The target is a CdiI immunity protein domain-containing protein from Streptomycetaceae, or possibly one domain of it: MTAGGDGNREKHEAYGAREANENAVGGVRLVEDLVAQVPGFDDAYECHVFNEHGVLPHLFFWDVVQDTVRSYLGEGEPDGADWRRVLAFLEEETRRCAPGAIEVIVTSFLDDLPYMGEPGYGIEARLGPAMKERYLQLRPWYEV

The starting design is an 88-residue minibinder: MFERLREFLERYGIDPDSPEGRALLALEEYSPPSEELVDALVEVFEEQTDPRDGIRLVLDAGEEEGFSPSETVALLRVFKIVFRALRR

In silico complex, binder last:
Amino acid sequence: MTAGGDGNREKHEAYGAREANENAVGGVRLVEDLVAQVPGFDDAYECHVFNEHGVLPHLFFWDVVQDTVRSYLGEGEPDGADWRRVLAFLEEETRRCAPGAIEVIVTSFLDDLPYMGEPGYGIEARLGPAMKERYLQLRPWYEV
Amino acid sequence: MFERLREFLERYGIDPDSPEGRALLALEEYSPPSEELVDALVEVFEEQTDPRDGIRLVLDAGEEEGFSPSETVALLRVFKIVFRALRR
């Protein structure tokens, strides 16, 4: 948080700039918390940071959703992420609804879950209530 | 090049009155993507490359072109919808 400068102009810009900063921080924090709390993402995280020179949450979560669905189908790596742990973690983060983090969960996890007729579609029945609520807002919009 | 996102939607068979079509047209009206970005995304769609490349392009463009987070998210959703439709 920066101090100084024009009060009125800074307030208007700070609202917009603060939201953008909070969104960026929230998404990165979501990724780092996931990696710290759910075993199985260390290698993917290290590779991602090396390749992208930082954390791009919407990009990292493409791998997260693929790995989660693979785990749900019984096709995951032996030391890979467990879909139950991923869903439990994301349910709590969805309940917190932190700016940025919620945007990543909705856009780059829930929105990327399998559609009807695709392998792994059944995982939607395993979503907790917070994620299910957000998921249903997407799927009438997406599947129509 | 693509003149308008509506023509882009029609080329790829996306109903402009669908939720995804409306989101893309709203993006065009509010914060139109550059021709450079549109060309790069079309190339990703036509070559059916790794969707991570398209996601990276959208994220880089959001920063470079000054999209708000919600505008970047709208473009991400449209990209994924189109990409999924093209992969079949």

The binder meets the site mainly through two helices. Its helix 4 faces target Leu56, His58, Leu59 and Trp62, a largely nonpolar patch flanked by acidic Glu52 and Asp63. Its helix 5 runs past target Thr107, Ser108, Asp111 and Asp112 and reaches the rings of Tyr115, Trp141 and Tyr142.

Every structure here is predicted, and every binding outcome is inferred from those structures rather than measured. Each round makes one or more swaps in the parent, the best binder so far, and is judged against it.

Q: In helix 4, binder Ile55 rests against target Leu59 and Trp62. Is p.Ile55Ala favourable or unfavourable for predicted binding?

A: Strongly unfavourable, so the parent stays. The variant cannot be placed reliably on the target. Alanine probably leaves a gap where the branched isoleucine covers a hydrophobic surface.

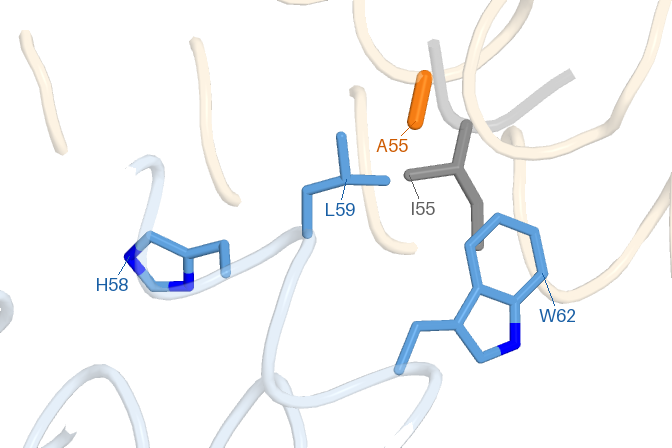
The p.Ile55Ala swap, with the old side chain in gray, the new one in orange, and target His58, Leu59 and Trp62 in blue. Throughout, dashed lines are the polar contacts of just the one model drawn; some don't hold up in repeat predictions, and the text doesn't count them.

Q: Binder Asp60, in helix 4, has no lasting contact with the target. How does the p.Asp60Arg variant compare with the parent in predicted affinity?

A: It outperforms the parent and replaces it. Arg60 forms a salt bridge with target Glu52, hydrogen-bonds to that residue's backbone and lies against target Leu56. The binder shifts, and its Arg56 now meets target Leu59. A long, positive side chain seems to suit this acidic edge better than a short, negative one.

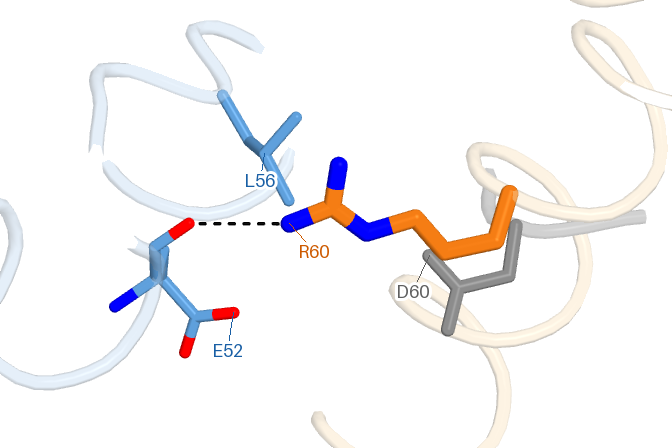
The p.Asp60Arg swap beside target Glu52 and Leu56.

Q: In helix 5, binder Val73 touches target Glu103 and Thr107, while binder Arg77 pairs with target Asp111. Is predicted binding impaired by p.Val73Tyr with p.Arg77Val?

A: Yes, impaired, and the parent is kept. Tyr73 only grazes target Thr107, and Val77 sits against that threonine with no salt bridge. Poor fit of the ring, loss of the charge pair, or both could be responsible.

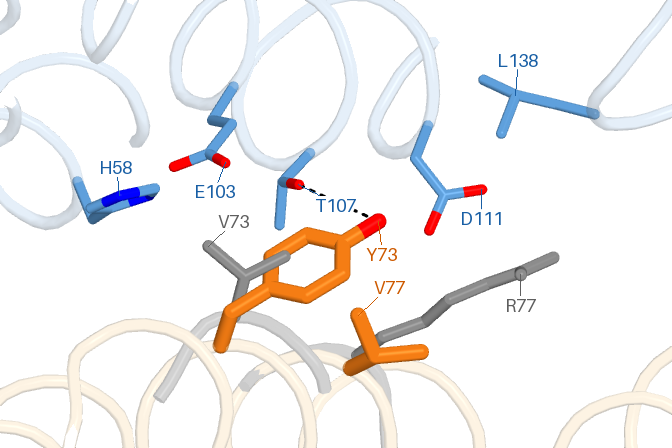
The p.Val73Tyr and p.Arg77Val swaps with target His58, Glu103, Thr107, Asp111 and Leu138.

Q: Binder Ser34, in helix 3, has no regular partner on the target. Does p.Ser34Thr damage the interface?

A: No, binding is expected to hold, and the parent stays. Thr34 is also out of contact, which may explain why the added methyl group is tolerated. Elsewhere, binder Ala23 meets target Trp141, with no evident benefit.

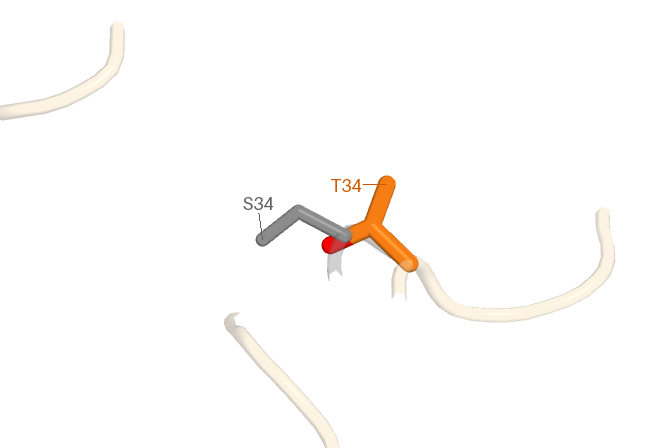
The p.Ser34Thr swap, with the old binder laid onto the new pose and no target residue near enough to draw.

Q: In helix 5, binder Lys80 hydrogen-bonds to target Ser108 and the Thr107 backbone, and lies against target Asp112 in a salt bridge. Does p.Lys80Glu improve or worsen predicted binding?

A: It worsens it greatly, and the swap is dropped. No dependable binding arrangement emerges. Glutamate cannot donate the lysine's hydrogen bonds, and its negative charge is probably repelled by target Asp111 and Asp112.

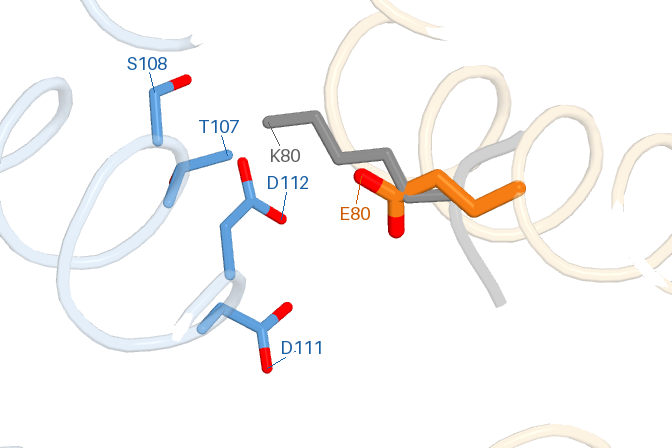
The p.Lys80Glu variant laid onto the parent's pose, with target Thr107, Ser108, Asp111 and Asp112.

Q: Binder Leu59, in helix 4, nestles against target Leu56 and His58. How would p.Leu59Tyr change engagement with the target?

A: It weakens the modelled engagement, so leucine stays. Tyr59 keeps those neighbours and hydrogen-bonds to the backbone of target His58, but binder Arg60 loses its salt bridge and hydrogen bond to target Glu52. Accommodating the ring may cost more nearby than the new bond returns.

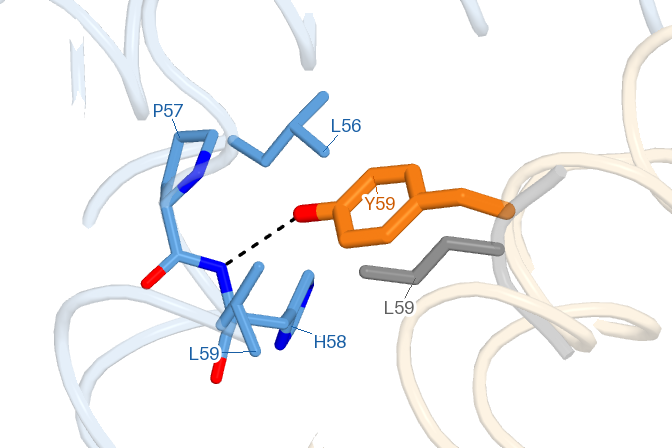
The p.Leu59Tyr swap with target Leu56, Pro57, His58 and Leu59.

Q: In helix 5, binder Leu76 leans on target His58, and binder Arg77 pairs with target Asp111. Is p.Leu76Phe with p.Arg77Phe favourable or unfavourable for predicted binding?

A: Very unfavourable, and neither swap is kept. The binder's position on the target becomes uncertain. Crowding by the rigid rings and loss of the positive charge are both plausible causes, which this round cannot separate.

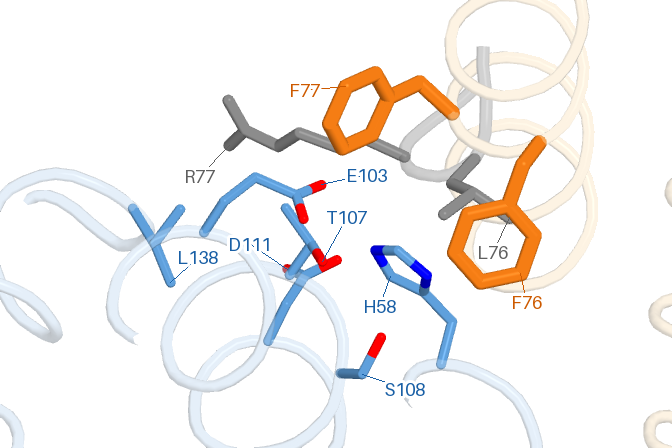
The p.Leu76Phe and p.Arg77Phe swaps with target His58, Glu103, Thr107, Ser108, Asp111 and Leu138.

Q: Binder Gly62 lies in helix 4 without a consistent target contact. How does the computed affinity of p.Gly62Ala compare with the parent's?

A: It matches closely, and the parent stays. Ala62 finds no partner either. Alanine generally favours a helix more than glycine does, but any such gain goes unseen here.

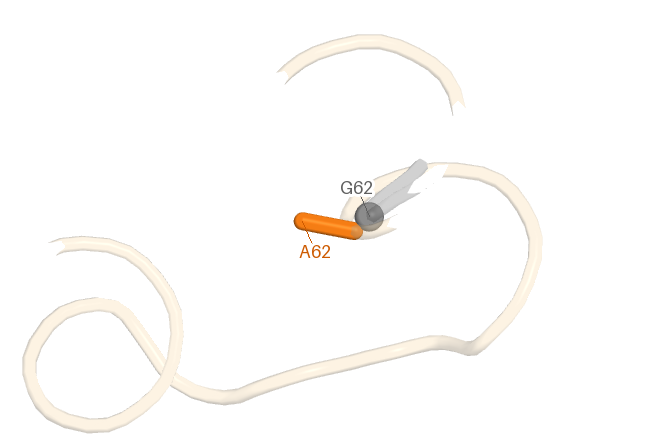
The p.Gly62Ala swap, with no target residue close enough to show.

Q: Binder Lys80 ties helix 5 to target Thr107, Ser108 and Asp112. Is predicted binding impaired by p.Lys80Thr?

A: No, it is preserved, though the swap is not carried forward. Thr80 merely brushes target Asp112. Binder Pro19 and Glu20 reach target Tyr115, with Glu20 close to the like charge of target Glu118. Binder Arg56 leaves target Leu59, and binder Arg60 loses its hydrogen bond to target Glu52. The new packing may offset these losses, but the contacts do not fully explain the tolerance.

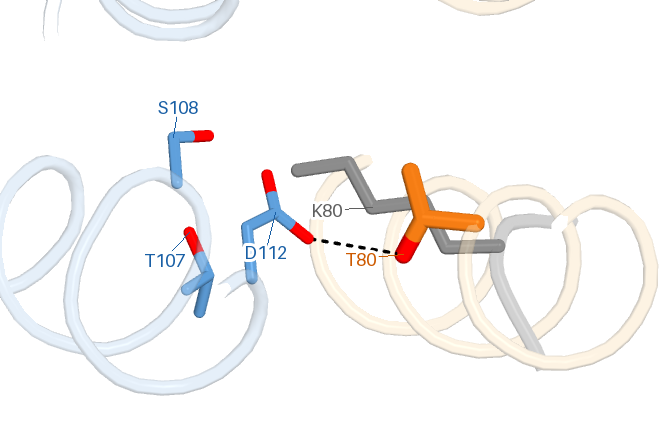
The p.Lys80Thr swap beside target Thr107, Ser108 and Asp112.

Q: Binder Pro51, in helix 4, touches target Trp62, while binder Ala74, in helix 5, has no stable target contact. Does p.Pro51Gln with p.Ala74Phe damage the interface?

A: No, the pair is predicted to benefit binding, and this variant becomes the parent. Gln51 still touches target Trp62, and Phe74 gains no partner on the target. The binder repositions, bringing its Pro19 to target Tyr142 and its Ala23 to target Trp141. The benefit may come indirectly from this seating, and neither swap can be credited alone.

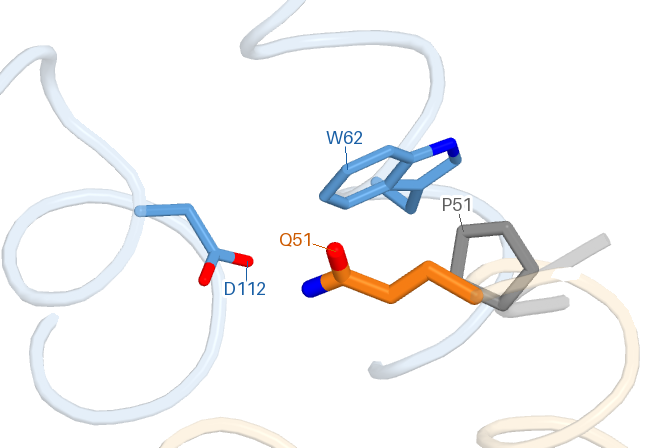
The p.Pro51Gln swap with target Trp62 and Asp112.

Q: Binder Ser34 sits in helix 3, clear of the target. Does p.Ser34Gly improve or worsen predicted binding?

A: Neither; it looks neutral, and the parent stands. Gly34 is equally remote. As threonine is also tolerated, this side chain seems to matter little to the interface.

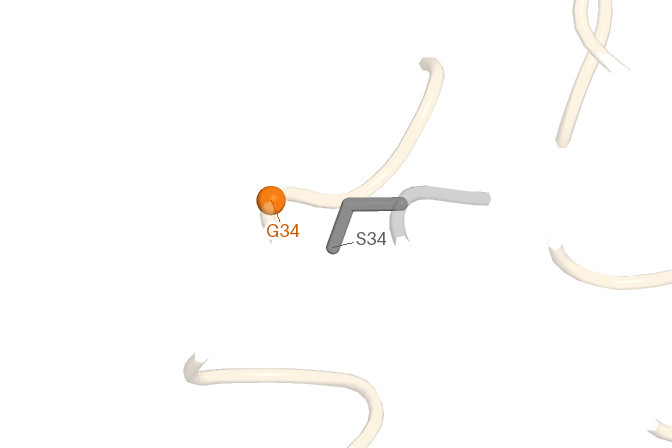
The p.Ser34Gly swap, too far from the target for any of its residues to be drawn.

Q: Binder Leu76, in helix 5, now contacts target His58 and Thr107. How would p.Leu76Tyr change engagement?

A: It sharply weakens predicted engagement and is discarded. Tyr76 keeps target Thr107 and hydrogen-bonds to Ser108, but loses His58. Binder Lys80 gains a salt bridge to target Asp111 while giving up its packing against Asp112, and binder Pro69 leaves target Asn23. The space probably suits leucine better than an aromatic ring, consistent with the earlier pair containing Phe76.

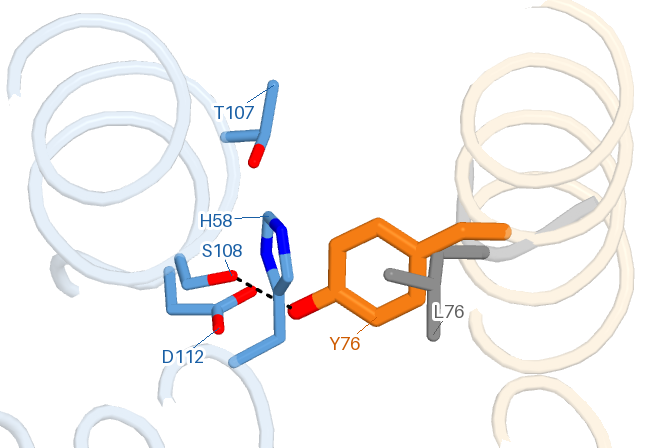
The p.Leu76Tyr swap with target His58, Thr107, Ser108 and Asp112.

Q: Binder Glu35, in helix 3, makes no sustained target contact. Is p.Glu35Arg favourable or unfavourable for predicted binding?

A: Neither, so the parent remains. Arg35 also stays off the target, and binder Pro19 loses touch with target Tyr142. Added positive charge appears to bring little without an acidic partner in reach.

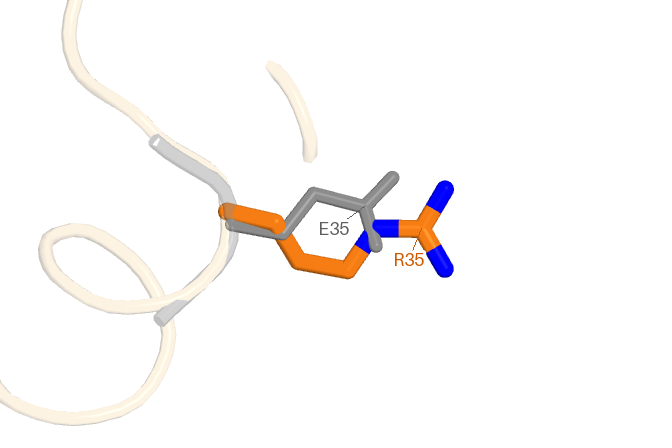
The p.Glu35Arg swap, with no target residue near enough to appear.

Q: In helix 4, binder Arg52 lies along target Leu59 and Trp62 and forms a salt bridge with target Asp63. How does p.Arg52Lys compare with the parent in predicted affinity?

A: It comes out about level, and arginine is retained. Lys52 reproduces the same contacts. Both residues offer a hydrocarbon stem with a positive tip, which likely makes them interchangeable here.

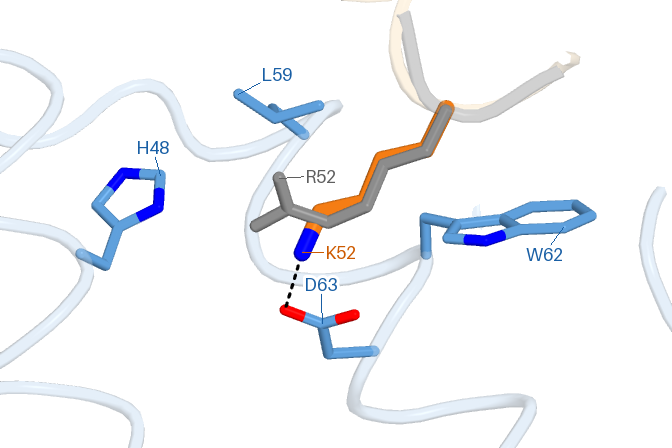
The p.Arg52Lys swap with target His48, Leu59, Trp62 and Asp63.

Q: In this parent's helix 5, Lys80 hydrogen-bonds to the backbone of target Thr107 and pairs closely with target Asp112. Is predicted binding impaired by p.Lys80Leu?

A: Yes, severely, and the parent stays. Leu80 only skims target Trp62 and Thr107. The binder shifts: its Pro19 trades target Tyr142 for Tyr115, and its Glu20 meets Tyr115 close to negatively charged target Glu118. Since threonine is tolerated, lost charge alone is an unlikely explanation. A larger, wholly nonpolar side chain probably fits this polar spot poorly.

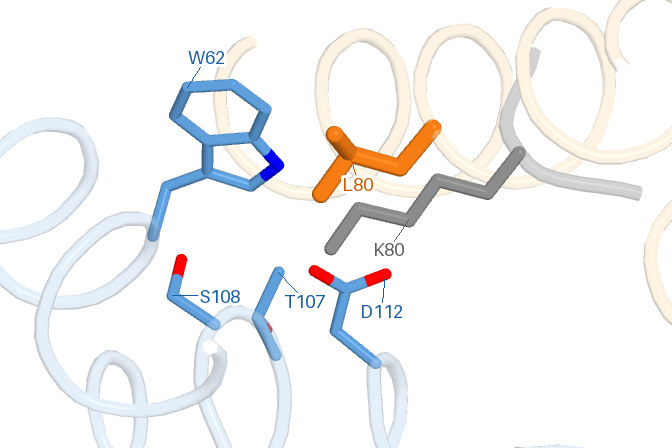
The p.Lys80Leu swap with target Trp62, Thr107, Ser108 and Asp112.

Q: Binder Leu59, in helix 4, now touches target Leu56, His58 and Leu59. How would p.Leu59Glu change engagement?

A: It leaves computed engagement about unchanged and is not adopted. Glu59 rests on target Leu56 and His58 and hydrogen-bonds to the backbone of target His58 and Leu59. Binder Ile55 gains target His58, while binder Pro19 loses target Tyr142. The new bonds may repay the lost hydrophobicity without tyrosine's bulk.

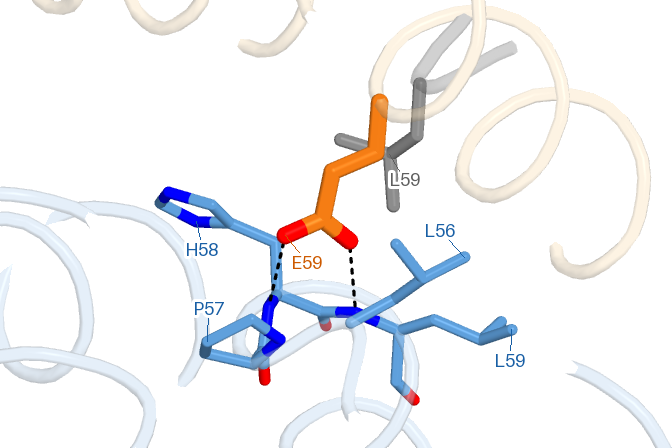
The p.Leu59Glu swap beside target Leu56, Pro57, His58 and Leu59.

Q: Binder Arg52, in helix 4, engages target Leu59, Trp62 and Asp63, and binder Val73, in helix 5, touches target Thr107. Does p.Arg52Met with p.Val73Tyr damage the interface?

A: Yes, binding is expected to suffer badly, and both are dropped. Met52 keeps the packing but loses the salt bridge, while Tyr73 contacts target His58 and Glu103. Binder Arg77 and Lys80 regain links to target Asp111 and Ser108 respectively, and binder Pro19 leaves target Tyr142. The missing charge or the bulky ring could be at fault, but neither swap is tested alone.

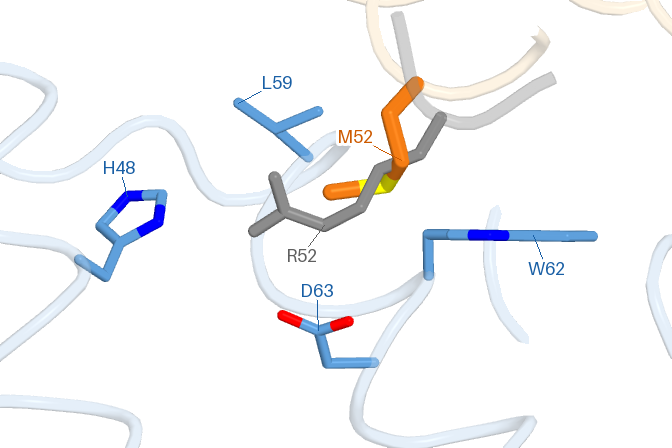
The p.Arg52Met swap with target His48, Leu59, Trp62 and Asp63.

Q: Binder Pro33 lies in a loop with no persistent target contact. Does p.Pro33Asn improve or worsen predicted binding?

A: It improves it, giving a new parent. Asn33 remains away from the target. Binder Arg77 gains a hydrogen bond to target Thr107, and binder Ala23 parts from target Trp141. A more flexible loop might let the helices settle differently, but the contacts offer no clear explanation.

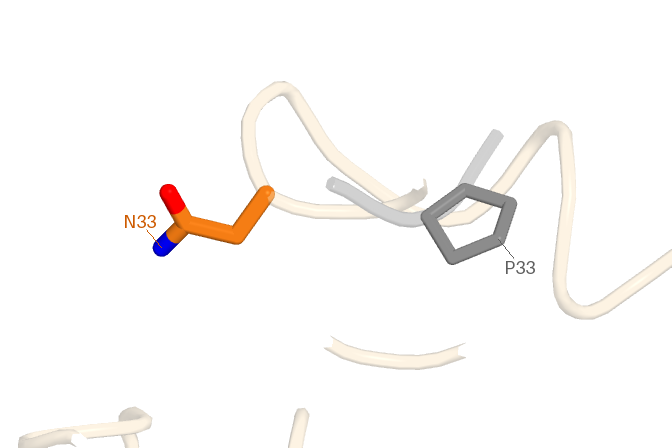
The p.Pro33Asn swap, with the old binder laid onto the new pose and no target residue close enough to draw.

Q: Binder Pro19, in helix 2, lightly brushes target Tyr142, and binder Ile81, in helix 5, rests on target Trp141 and Tyr142. Is p.Pro19Asp with p.Ile81Val favourable or unfavourable for predicted binding?

A: Neither; it looks neutral, and the parent is kept. Asp19 is just as peripheral, Val81 reaches the same rings, and binder Pro69 gains target Ala20. In this pairing, a smaller branched side chain seems sufficient against the aromatic patch.

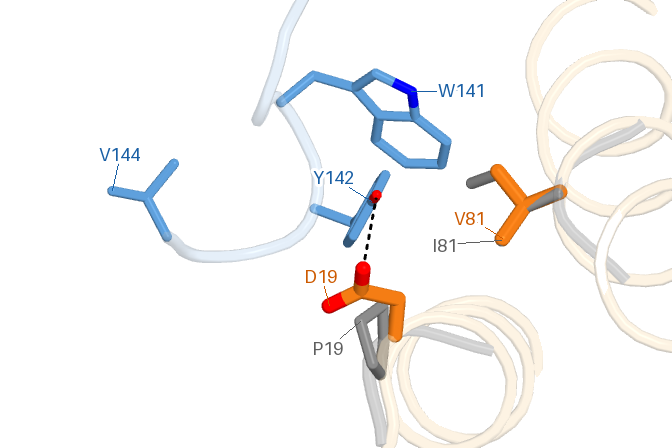
The p.Pro19Asp and p.Ile81Val swaps with target Trp141, Tyr142 and Val144.

The best design overall carries p.Pro33Asn, p.Pro51Gln, p.Asp60Arg and p.Ala74Phe. Its interface is confidently modelled, and it is predicted to bind far better than the starting design.

Its sequence is: MFERLREFLERYGIDPDSPEGRALLALEEYSPNSEELVDALVEVFEEQTDQRDGIRLVLRAGEEEGFSPSETVFLLRVFKIVFRALRR

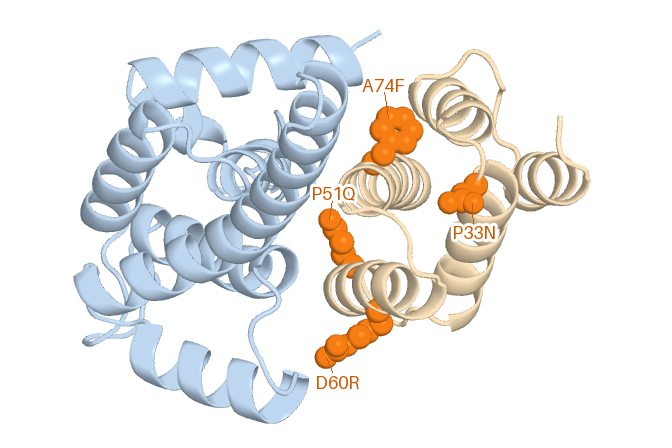
The whole final complex, with the target in pale blue, the binder in pale orange, and side chains that differ from the start as orange spheres.

The predictions favour a binder that covers this target's nonpolar patches and offers positive charges to the acids beside them. On binder helix 4, that means a substantial hydrophobic side chain at 55, such as isoleucine, against target Leu59 and Trp62. It also means arginine or lysine at 52 for target Asp63, and arginine at 60 alongside binder Arg56 for target Glu52. Binder position 59 accepts leucine or glutamate.

On binder helix 5, the predictions favour leucine at 76, against target His58 and Thr107, and lysine at 80, by target Asp112, although threonine is tolerated there. Binder Val73 and Arg77 are worth keeping, as is a branched nonpolar residue at 81, on the evidence of paired swaps only. Binder Asn33 and the Gln51 and Phe74 pair appear to help indirectly.

The swaps to avoid, by these predictions, are alanine at binder position 55, tyrosine at 59 or 76, and glutamate or leucine at 80, with tyrosine at 73 also suspect. At this site, a new hydrogen bond does not seem to make up for a ring that disturbs its neighbours.